The target is a putative copper-binding protein from Streptomyces.

Target sequence: MIEGFRFVPQSVTVSVGDSVRWINNDNADHTTTSDGPSWDSGVLTPGRSFTRVFATRGTFTYHCAIHPSMTGTITVQ

Starting binder, an antibody Fv, heavy chain then light chain: VH: QVQLQQPGAELVKPGASVRLSCKASGYTFTRYLIYWVRQRPGQGLQSIGGINTDDDEKNFNERFKTKATLTVDKSSSIAYLQLNSLTSEDSAVYYCTRMGSIEAGVYRIYWGQGTLVTVSA VL: DIQMTQTTSSLSASLGDRVTISCRASQDISNSLNWYQQKPDGTVKLLIYYANRLYSGVSSRFSGSGSGTDYSLTIKNLEQEDIATYFCQQKSNVPLTFGGGTKLEIK

In silico complex, binder last:
């Protein structure tokens, strides 16, 4: 969930093959953008969502490209 | 409301092929792993393999690499499992499942009701 | 491929009992393990994910524990509706493999 200019929860642990869905619950535009090359949602206007399958183990940090201090982590074990 | 609809039964002859369908509804079909599982009579669940509906990447249990083919039709939101060179050992219930997803801290997983495949002369 | 072993294939217990079902992985799966219930009619339902997290809508009588290669499902205060076969599944590496199942019967 994206809320209050934060990713909530900020850290998420999933298993191989799980998907993660981000929903923008703010009245501002946000993105979910990998710190590496993995994914970029593009702009999520209020109420929009982005979903991604995590098929490979690893630790994936990400941020909002519009608000770079918004950060999060997906751990796939 | 998320649903994975599978036909109830298929009757096929030895040596033939069959293509089993798993029609998804109630969600955006891409962006999830669809996984296939079989259960022979009186036995446990056996993993067949899965397909990433976003990029069509596949994984297979070694036992099924030549027996099974996985495809998707994104426009119709249908995943397919094709089984080749059927024998009586392939008679089983075949399930599709949408592997887990996390949304706002809530984990969700969905299973189809299964298709009974009977291989008989 | 990661092999999942449930050494107990069948278990009989009384209403109100506590039972524990074991599952062992052939290698460390870092808590990436699900527990499923399959009713006699074939319906499959998730109980526990990530080794110890309760699936939404599942009774708190169910709990999961373990780490590394050794995992357990515990059912407290057995009820008639708990008659089922219980499967573990690892989700640490593809293919996502299952244990052989443990059939629970109520005396």

These structures, and the rankings of their interfaces, are computed predictions, not measurements. Binder residues carry the prefix H: (heavy) or L: (light), numbered sequentially along each chain; residues without a prefix belong to the target.

The first design makes two mutations, H:Gly100 to Ser in CDR-H3 and L:Arg53 to Ser in CDR-L2. The modelled interaction gets much weaker, so the starting sequence remains the working design. There, the backbone of H:Gly100 hydrogen-bonds with the backbone of Ser19, while L:Arg53 only grazes Thr13. The variant's placement is too uncertain to show new contacts. Perhaps a side chain is unwelcome where glycine has none, but the mutations were not separated.

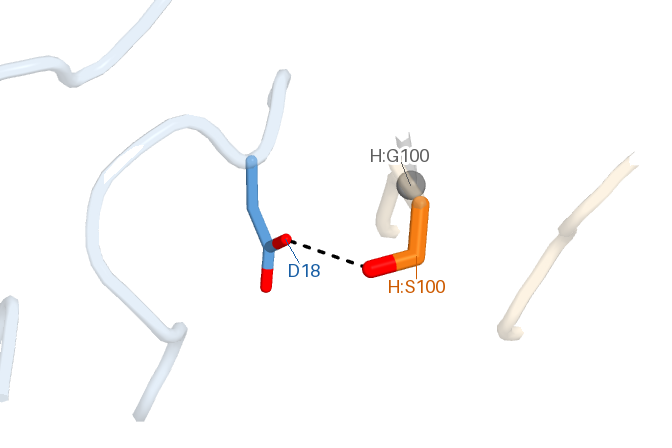
H:Gly100 to Ser near the target's Asp18, with the old residue in gray, the new one in orange and the target in blue. The close-ups each come from a single predicted structure, whose polar contacts are dashed; the text goes by what most predictions agree on, which may be fewer bonds.

The next design combines H:Tyr107 to His in CDR-H3 with L:Ser30 to Gly in CDR-L1 and L:Ser92 to Asn in CDR-L3. It is strongly disfavored by the calculation, and the working design stands. H:Tyr107 had packed against Asp18 and hydrogen-bonded to it, L:Ser30 had rested on Gln77, and the L:Ser92 side chain had bonded to Gln77's backbone. No replacement contacts can be read reliably. Glycine's missing side chain may cost the Gln77 contact, though that is only one of three changes.

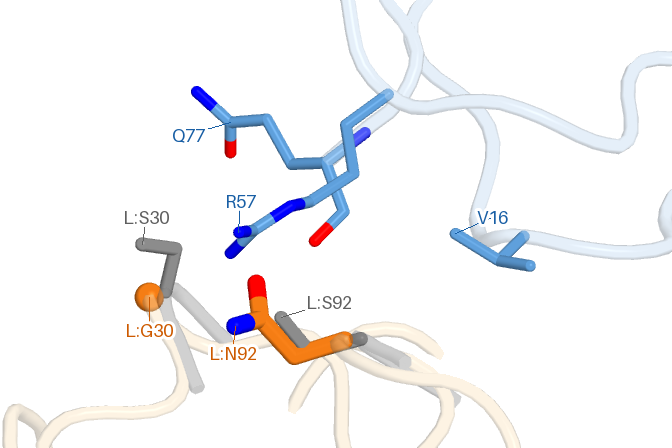
L:Ser92 to Asn and L:Ser30 to Gly, laid onto the earlier design's pose, with Val16, Arg57 and Gln77.

Another design carries H:Tyr32 to Phe in CDR-H1, H:Glu103 to Asp in CDR-H3 and L:Ser92 to Tyr. Predicted affinity is far lower, and none of the three is kept. H:Tyr32 had packed on Ser19 and Thr51; H:Glu103 had touched Arg21 and Ile23 and formed a salt bridge with Arg21. Aspartate keeps the negative charge but is shorter, so it may reach Arg21 less well. The new interface is not resolved well enough to test that.

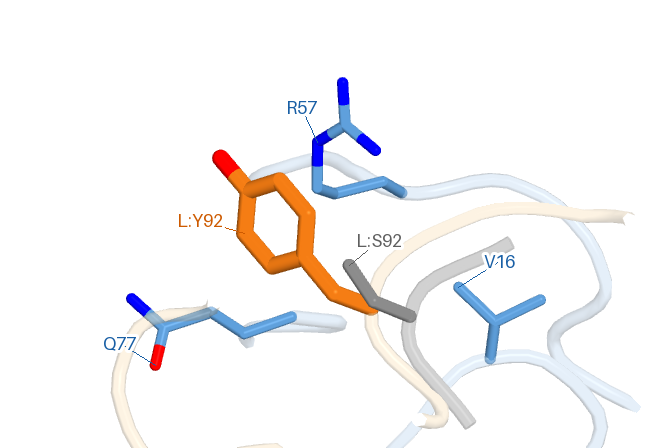
L:Ser92 to Tyr beside the target's Val16, Arg57 and Gln77.

Here the mutations are H:Ile102 to Arg in CDR-H3, with L:Ser92 to Thr and L:Leu96 to Tyr in CDR-L3. The modelled interaction gets much weaker, leaving the working design unchanged. The backbone of H:Ile102 had paired with the backbones of Ser19 and Arg21, and L:Leu96 had lain at the edge of Val16. The model gives no dependable view of the new side chains. Arginine at 102 would add positive charge near the target's own Arg21, a plausible source of repulsion.

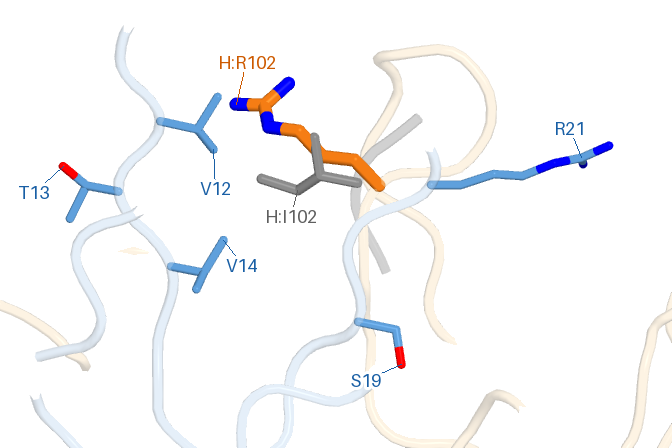
H:Ile102 to Arg, laid onto the earlier design's pose, with Val12, Thr13, Val14, Ser19 and Arg21.

This design changes H:Arg31 to Glu in CDR-H1, H:Ala104 to Val in CDR-H3 and L:Lys91 to Arg in CDR-L3. The calculation disfavors it strongly, and the working design is retained. H:Arg31 had bonded to Ser19 through its backbone and to Thr51's backbone through its side chain, also packing on Thr51. H:Ala104 had little contact with Met1 and Arg21. L:Lys91 had packed on Ser15, paired backbones with Val16 and formed a salt bridge with Asp18. What replaces these contacts is unclear. Reversing the charge at H:31 may hurt, but the blame cannot be assigned.

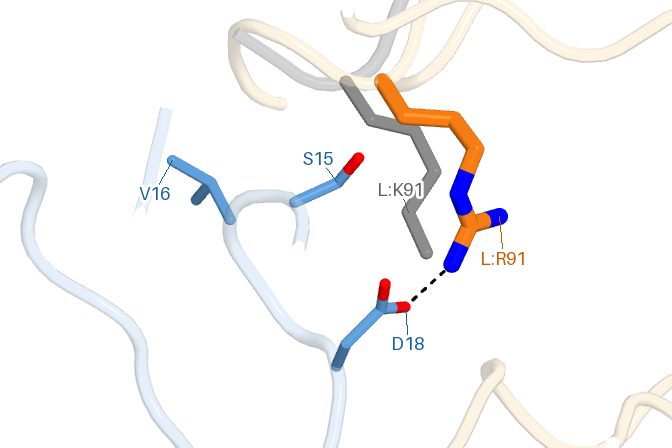
L:Lys91 to Arg beside Ser15, Val16 and Asp18.

L:Lys91 to Arg appears again, now with H:Asn52 to Asp and H:Asp56 to Gly in CDR-H2. Predicted affinity is lower, and the three mutations are dropped. H:Asn52 had packed on Val53, whereas H:Asp56 had no steady contact to lose. Arginine preserves lysine's positive charge, so charge loss at L:91 is not the explanation. Aspartate may suit the nonpolar Val53 less than neutral asparagine, but the modelled contacts are too uncertain to confirm it.

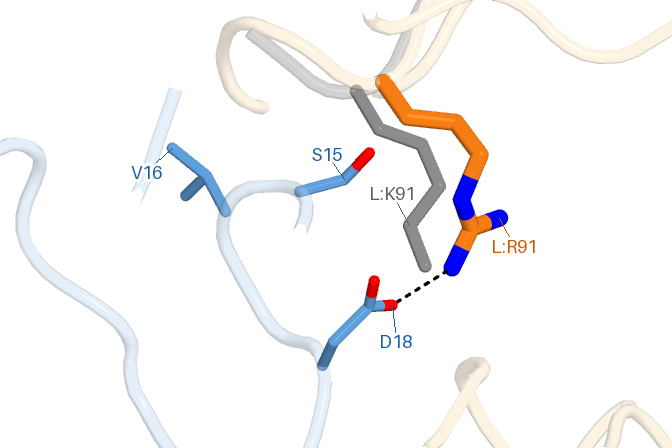
L:Lys91 to Arg, in this second combination, with Ser15, Val16 and Asp18.

The following design pairs H:Ile102 to Leu and H:Glu103 to Gln with L:Ser92 to Trp. The modelled interaction gets much weaker; the working design carries on as before. Glutamine is neutral and cannot maintain the salt bridge with Arg21, while tryptophan is far larger than the serine that bonded to Gln77's backbone. Either could contribute. Leucine is so like isoleucine that the known contacts do not explain any penalty there, and the new ones are not reliably modelled.

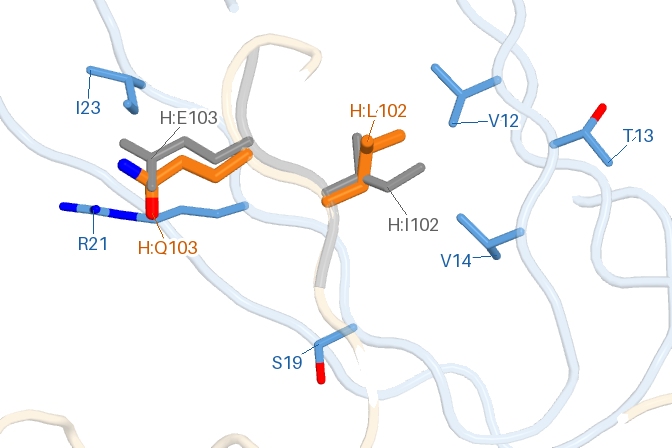
H:Ile102 to Leu and H:Glu103 to Gln, with Val12, Thr13, Val14, Ser19, Arg21 and Ile23.

Two mutations come next, H:Gly100 to Asp and L:Ser92 to His. They are strongly disfavored by the calculation together, so neither enters the working design. Position H:100 again gives up glycine at the backbone pairing with Ser19, and L:92 again gives up serine opposite Gln77. Aspartate adds both bulk and negative charge close to the target's Asp18, which may repel it. The resulting contacts remain undefined.

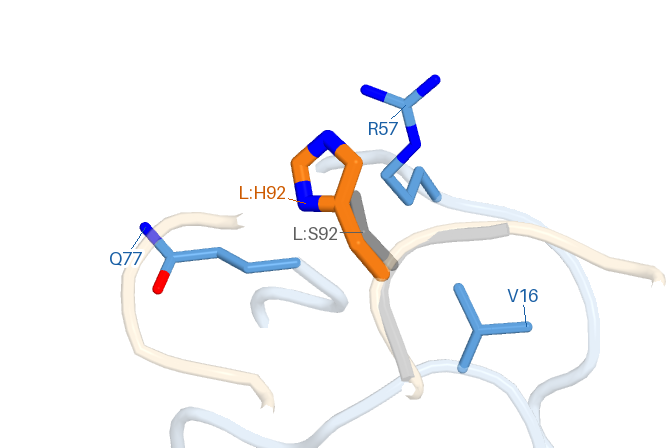
L:Ser92 to His beside Val16, Arg57 and Gln77.

This time H:Ala104 becomes Glu and L:Ser32 in CDR-L1 becomes Asp. Predicted affinity is far lower, and the working design does not change. The L:Ser32 side chain had hydrogen-bonded to Ser15 and to the backbone of Gln77. Aspartate is larger and charged, which may not suit a site occupied by a small neutral hydroxyl. H:Ala104 had offered only light contact, and no trustworthy new contact appears for either residue.

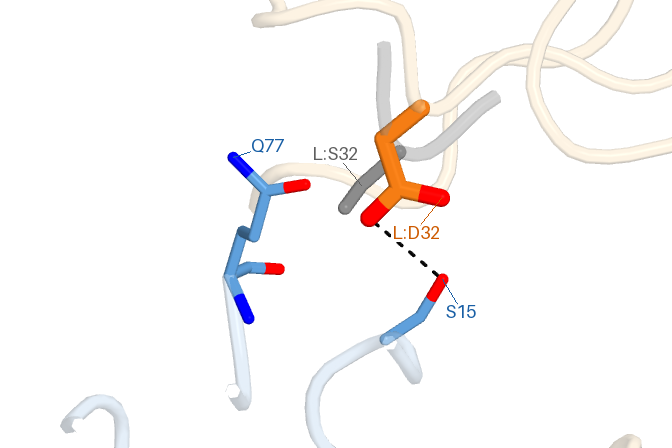
L:Ser32 to Asp with the target's Ser15 and Gln77.

Three mutations are combined here: H:Gly100 to Asn, L:Ser30 to Tyr and L:Leu96 to Met. The modelled interaction gets much weaker, and all three are set aside. Asparagine is neutral, so negative charge cannot be the general problem at H:100; added bulk beside the Ser19 pairing fits better. Tyrosine also enlarges the L:30 side chain that had rested on Gln77. The uncertain model cannot apportion the loss.

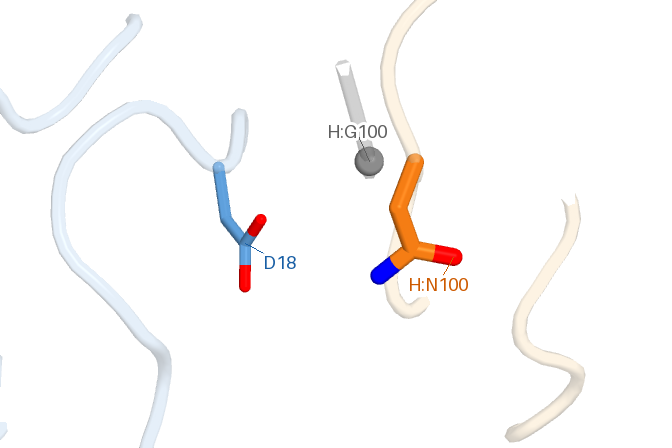
H:Gly100 to Asn near the target's Asp18.

Now H:Arg31 becomes Asp and H:Ile102 becomes Pro. The calculation strongly disfavors the pair, and the working design remains in place. Proline lacks the backbone hydrogen that other residues can use in hydrogen bonding, so it may disturb the pairing with Ser19 and Arg21. Aspartate also removes the arginine side chain that had reached Thr51. Their separate effects are unknown, as is the new arrangement.

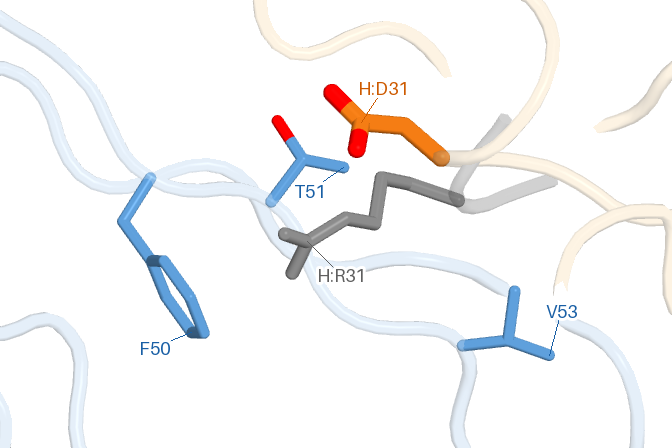
H:Arg31 to Asp, laid onto the earlier design's pose, with Phe50, Thr51 and Val53.

H:Arg31 to Asp returns, this time beside H:Asn52 to Ala. Predicted affinity is lower, and the working design keeps both original residues. Alanine is smaller than asparagine and may fill less space against Val53; aspartate replaces positive charge with negative near Thr51. Either change could matter, but the model does not place the new side chains convincingly.

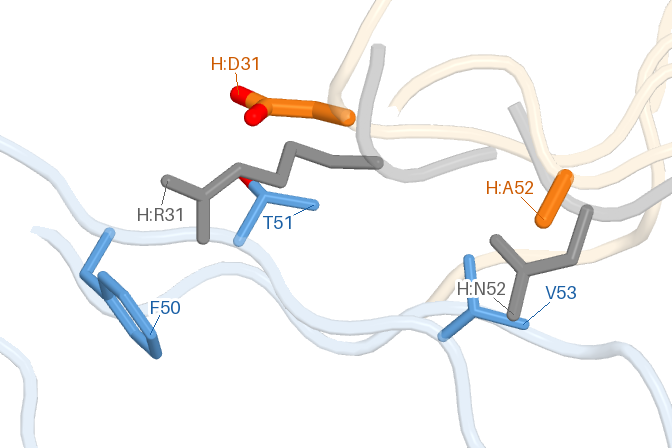
H:Arg31 to Asp and H:Asn52 to Ala, laid onto the earlier design's pose, with Phe50, Thr51 and Val53.

The next pair sits in CDR-H3: H:Glu103 to Tyr and H:Ala104 to Val. The modelled interaction gets much weaker, so neither is adopted. Tyrosine gives up glutamate's charge and its salt bridge with Arg21, while valine adds bulk beside a residue with only slight contact. The crowding of two larger neighbors is one possible reason, but the final contacts are unresolved.

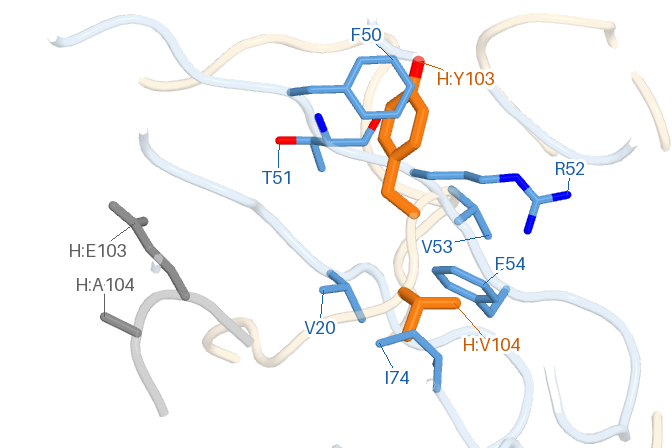
H:Ala104 to Val and H:Glu103 to Tyr, laid onto the earlier design's pose, with Val20, Arg21, Phe50, Thr51, Arg52, Val53, Phe54 and Ile74.

This design contains H:Tyr32 to Phe, H:Glu103 to Tyr and L:Val94 to Trp in CDR-L3. It is favored by the calculation, and all three mutations enter the working design. H:Phe32 still packs on Ser19 but loses Thr51. H:Tyr103 gives up Arg21 and Ile23, including the salt bridge, and packs on Pro9 instead. L:Val94 had scarcely met Val16; L:Trp94 packs on Val16, Gly17 and Ala55, and its side chain hydrogen-bonds to Ala55's backbone. Elsewhere, H:Leu33 shifts from Gly17 to Val53, H:Met99 packs on Gly17, and the H:Gly100 backbone bonds to Asp18. Tryptophan's large aromatic surface may account for much of the gain, though the mutations were not tested apart.

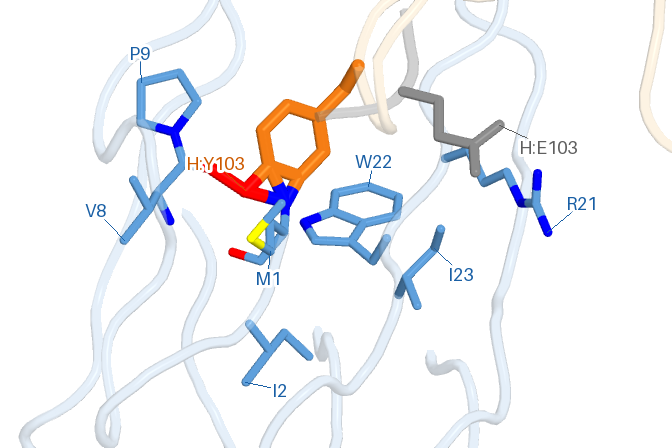
H:Glu103 to Tyr with Met1, Ile2, Val8, Pro9, Arg21, Trp22 and Ile23.

From this new sequence, a design adds H:Ser101 to Lys and H:Ala104 to Pro, both in CDR-H3, and L:Leu96 to Met. Predicted affinity is far lower, and the working design is left alone. H:Ser101 had lightly touched Ser19 and Arg21, H:Ala104 had packed on Arg21, and L:Leu96 on Val16. Lysine places positive charge near Arg21, so repulsion is plausible. The variant offers no clear replacement contacts.

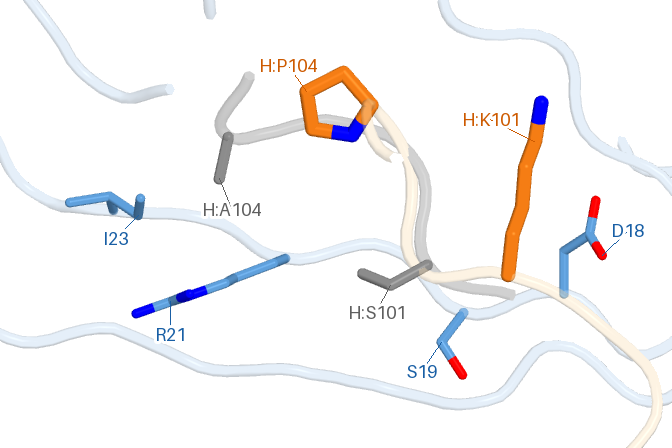
H:Ser101 to Lys and H:Ala104 to Pro with Asp18, Ser19, Arg21 and Ile23.

The mutations here are H:Arg31 to Thr, H:Gly100 to Tyr and L:Lys91 to Gln. The modelled interaction gets much weaker, and none is carried forward. Glutamine is neutral, so it cannot keep lysine's salt bridge with Asp18. Tyrosine puts a large side chain at the glycine whose backbone pairs with Ser19 and bonds to Asp18. Both are reasonable suspects; threonine's part is unclear, and the new interface is poorly defined.

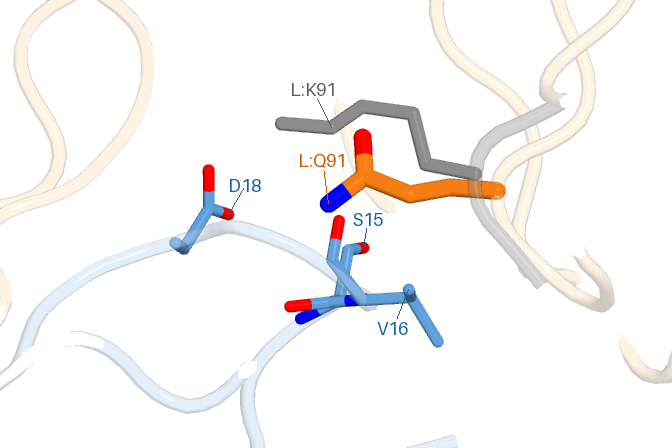
L:Lys91 to Gln, laid onto the earlier design's pose, with Ser15, Val16 and Asp18.

Next, H:Arg31 becomes Gly and H:Tyr103 becomes Met. The calculation strongly favors the pair, which joins the working design. H:Gly31 keeps the backbone hydrogen bond to Ser19 but loses the packing on Thr51. H:Met103 leaves Pro9 and packs on Arg21. H:Leu33 returns from Val53 to Gly17, and the H:Asp54 side chain gains a hydrogen bond to Val53's backbone, while H:Met99's packing on Gly17 and the H:Gly100 bond to Asp18 disappear. The arginine side chain seems dispensable in this setting, but the contacts alone do not explain so large a gain.

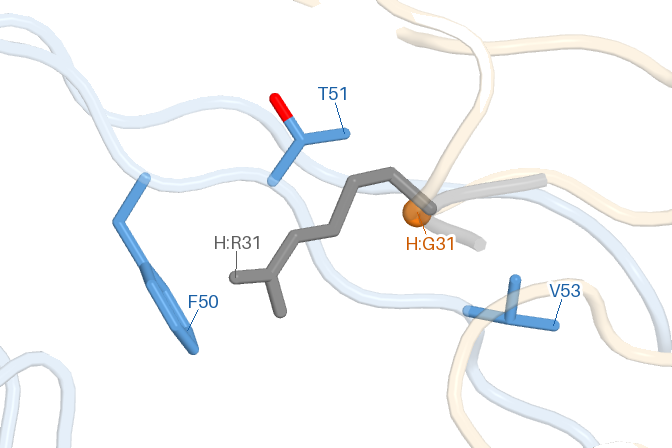
H:Arg31 to Gly with Phe50, Thr51 and Val53.

A further design makes H:Ile102 to Gly, L:Ser32 to Gly and L:Leu96 to Trp. Predicted affinity is far lower, so the working design stays as it is. H:Ile102 had packed on Val20 besides pairing with Ser19 and Arg21; L:Leu96 had packed on Val16. At L:32, glycine has no hydroxyl to bond with Ser15 or Gln77, a likely but unisolated cost. The altered complex is not confidently placed.

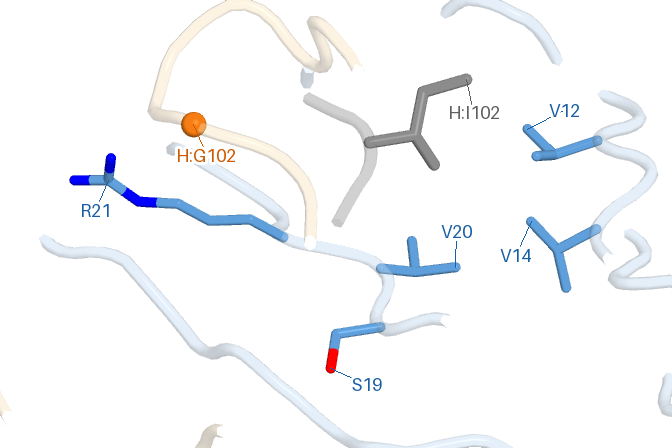
H:Ile102 to Gly, laid onto the earlier design's pose, with Val12, Val14, Ser19, Val20 and Arg21.

The best design overall therefore carries H:Arg31 to Gly, H:Tyr32 to Phe, H:Glu103 to Met and L:Val94 to Trp. Its predicted affinity is far higher than the start's, with moderate confidence in the modelled interface.

Final binder: VH: QVQLQQPGAELVKPGASVRLSCKASGYTFTGFLIYWVRQRPGQGLQSIGGINTDDDEKNFNERFKTKATLTVDKSSSIAYLQLNSLTSEDSAVYYCTRMGSIMAGVYRIYWGQGTLVTVSA VL: DIQMTQTTSSLSASLGDRVTISCRASQDISNSLNWYQQKPDGTVKLLIYYANRLYSGVSSRFSGSGSGTDYSLTIKNLEQEDIATYFCQQKSNWPLTFGGGTKLEIK

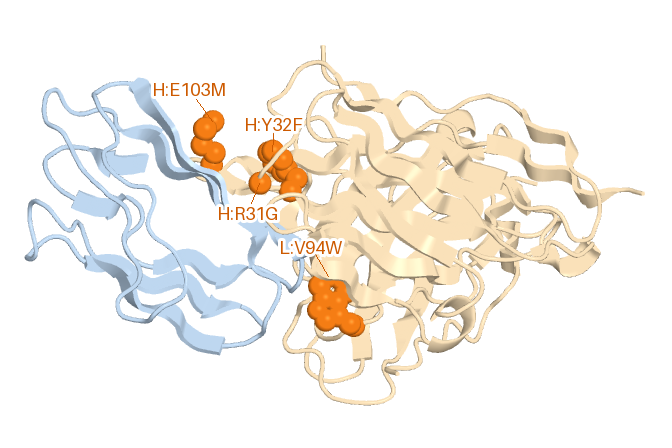
The whole final complex, with the target in pale blue, the binder in pale orange and the side chains changed from the start as orange spheres.

For this target, the predictions favor a CDR-H3 whose backbone pairs with Ser19 and Arg21. Glycine at H:100 and isoleucine at H:102 are the residues to keep: every replacement tried at either came out much worse, though always in company. H:Tyr107, which packs on and bonds to Asp18, also looks worth keeping, on thinner evidence.

On the light chain, a small hydroxyl at L:32 suits Ser15 and Gln77, and lysine at L:91 suits Asp18; arginine's failures there suggest that positive charge alone is not enough. Serine at L:92 bonds to Gln77 and, in the final model, to Arg57, and none of its five replacements helped. A broad aromatic at L:94 can cover Val16, Gly17 and Ala55, while leucine at L:96 is best left facing Val16.

H:31 can be glycine, since its backbone supplies the bond to Ser19; acids there are best avoided. H:103 depends on its surroundings: tyrosine appears in both a losing and a winning combination, and methionine against Arg21 belongs to the best one. The salt bridge from glutamate is evidently not essential. Because mutations were always combined, these are preferences to test one at a time, not settled rules.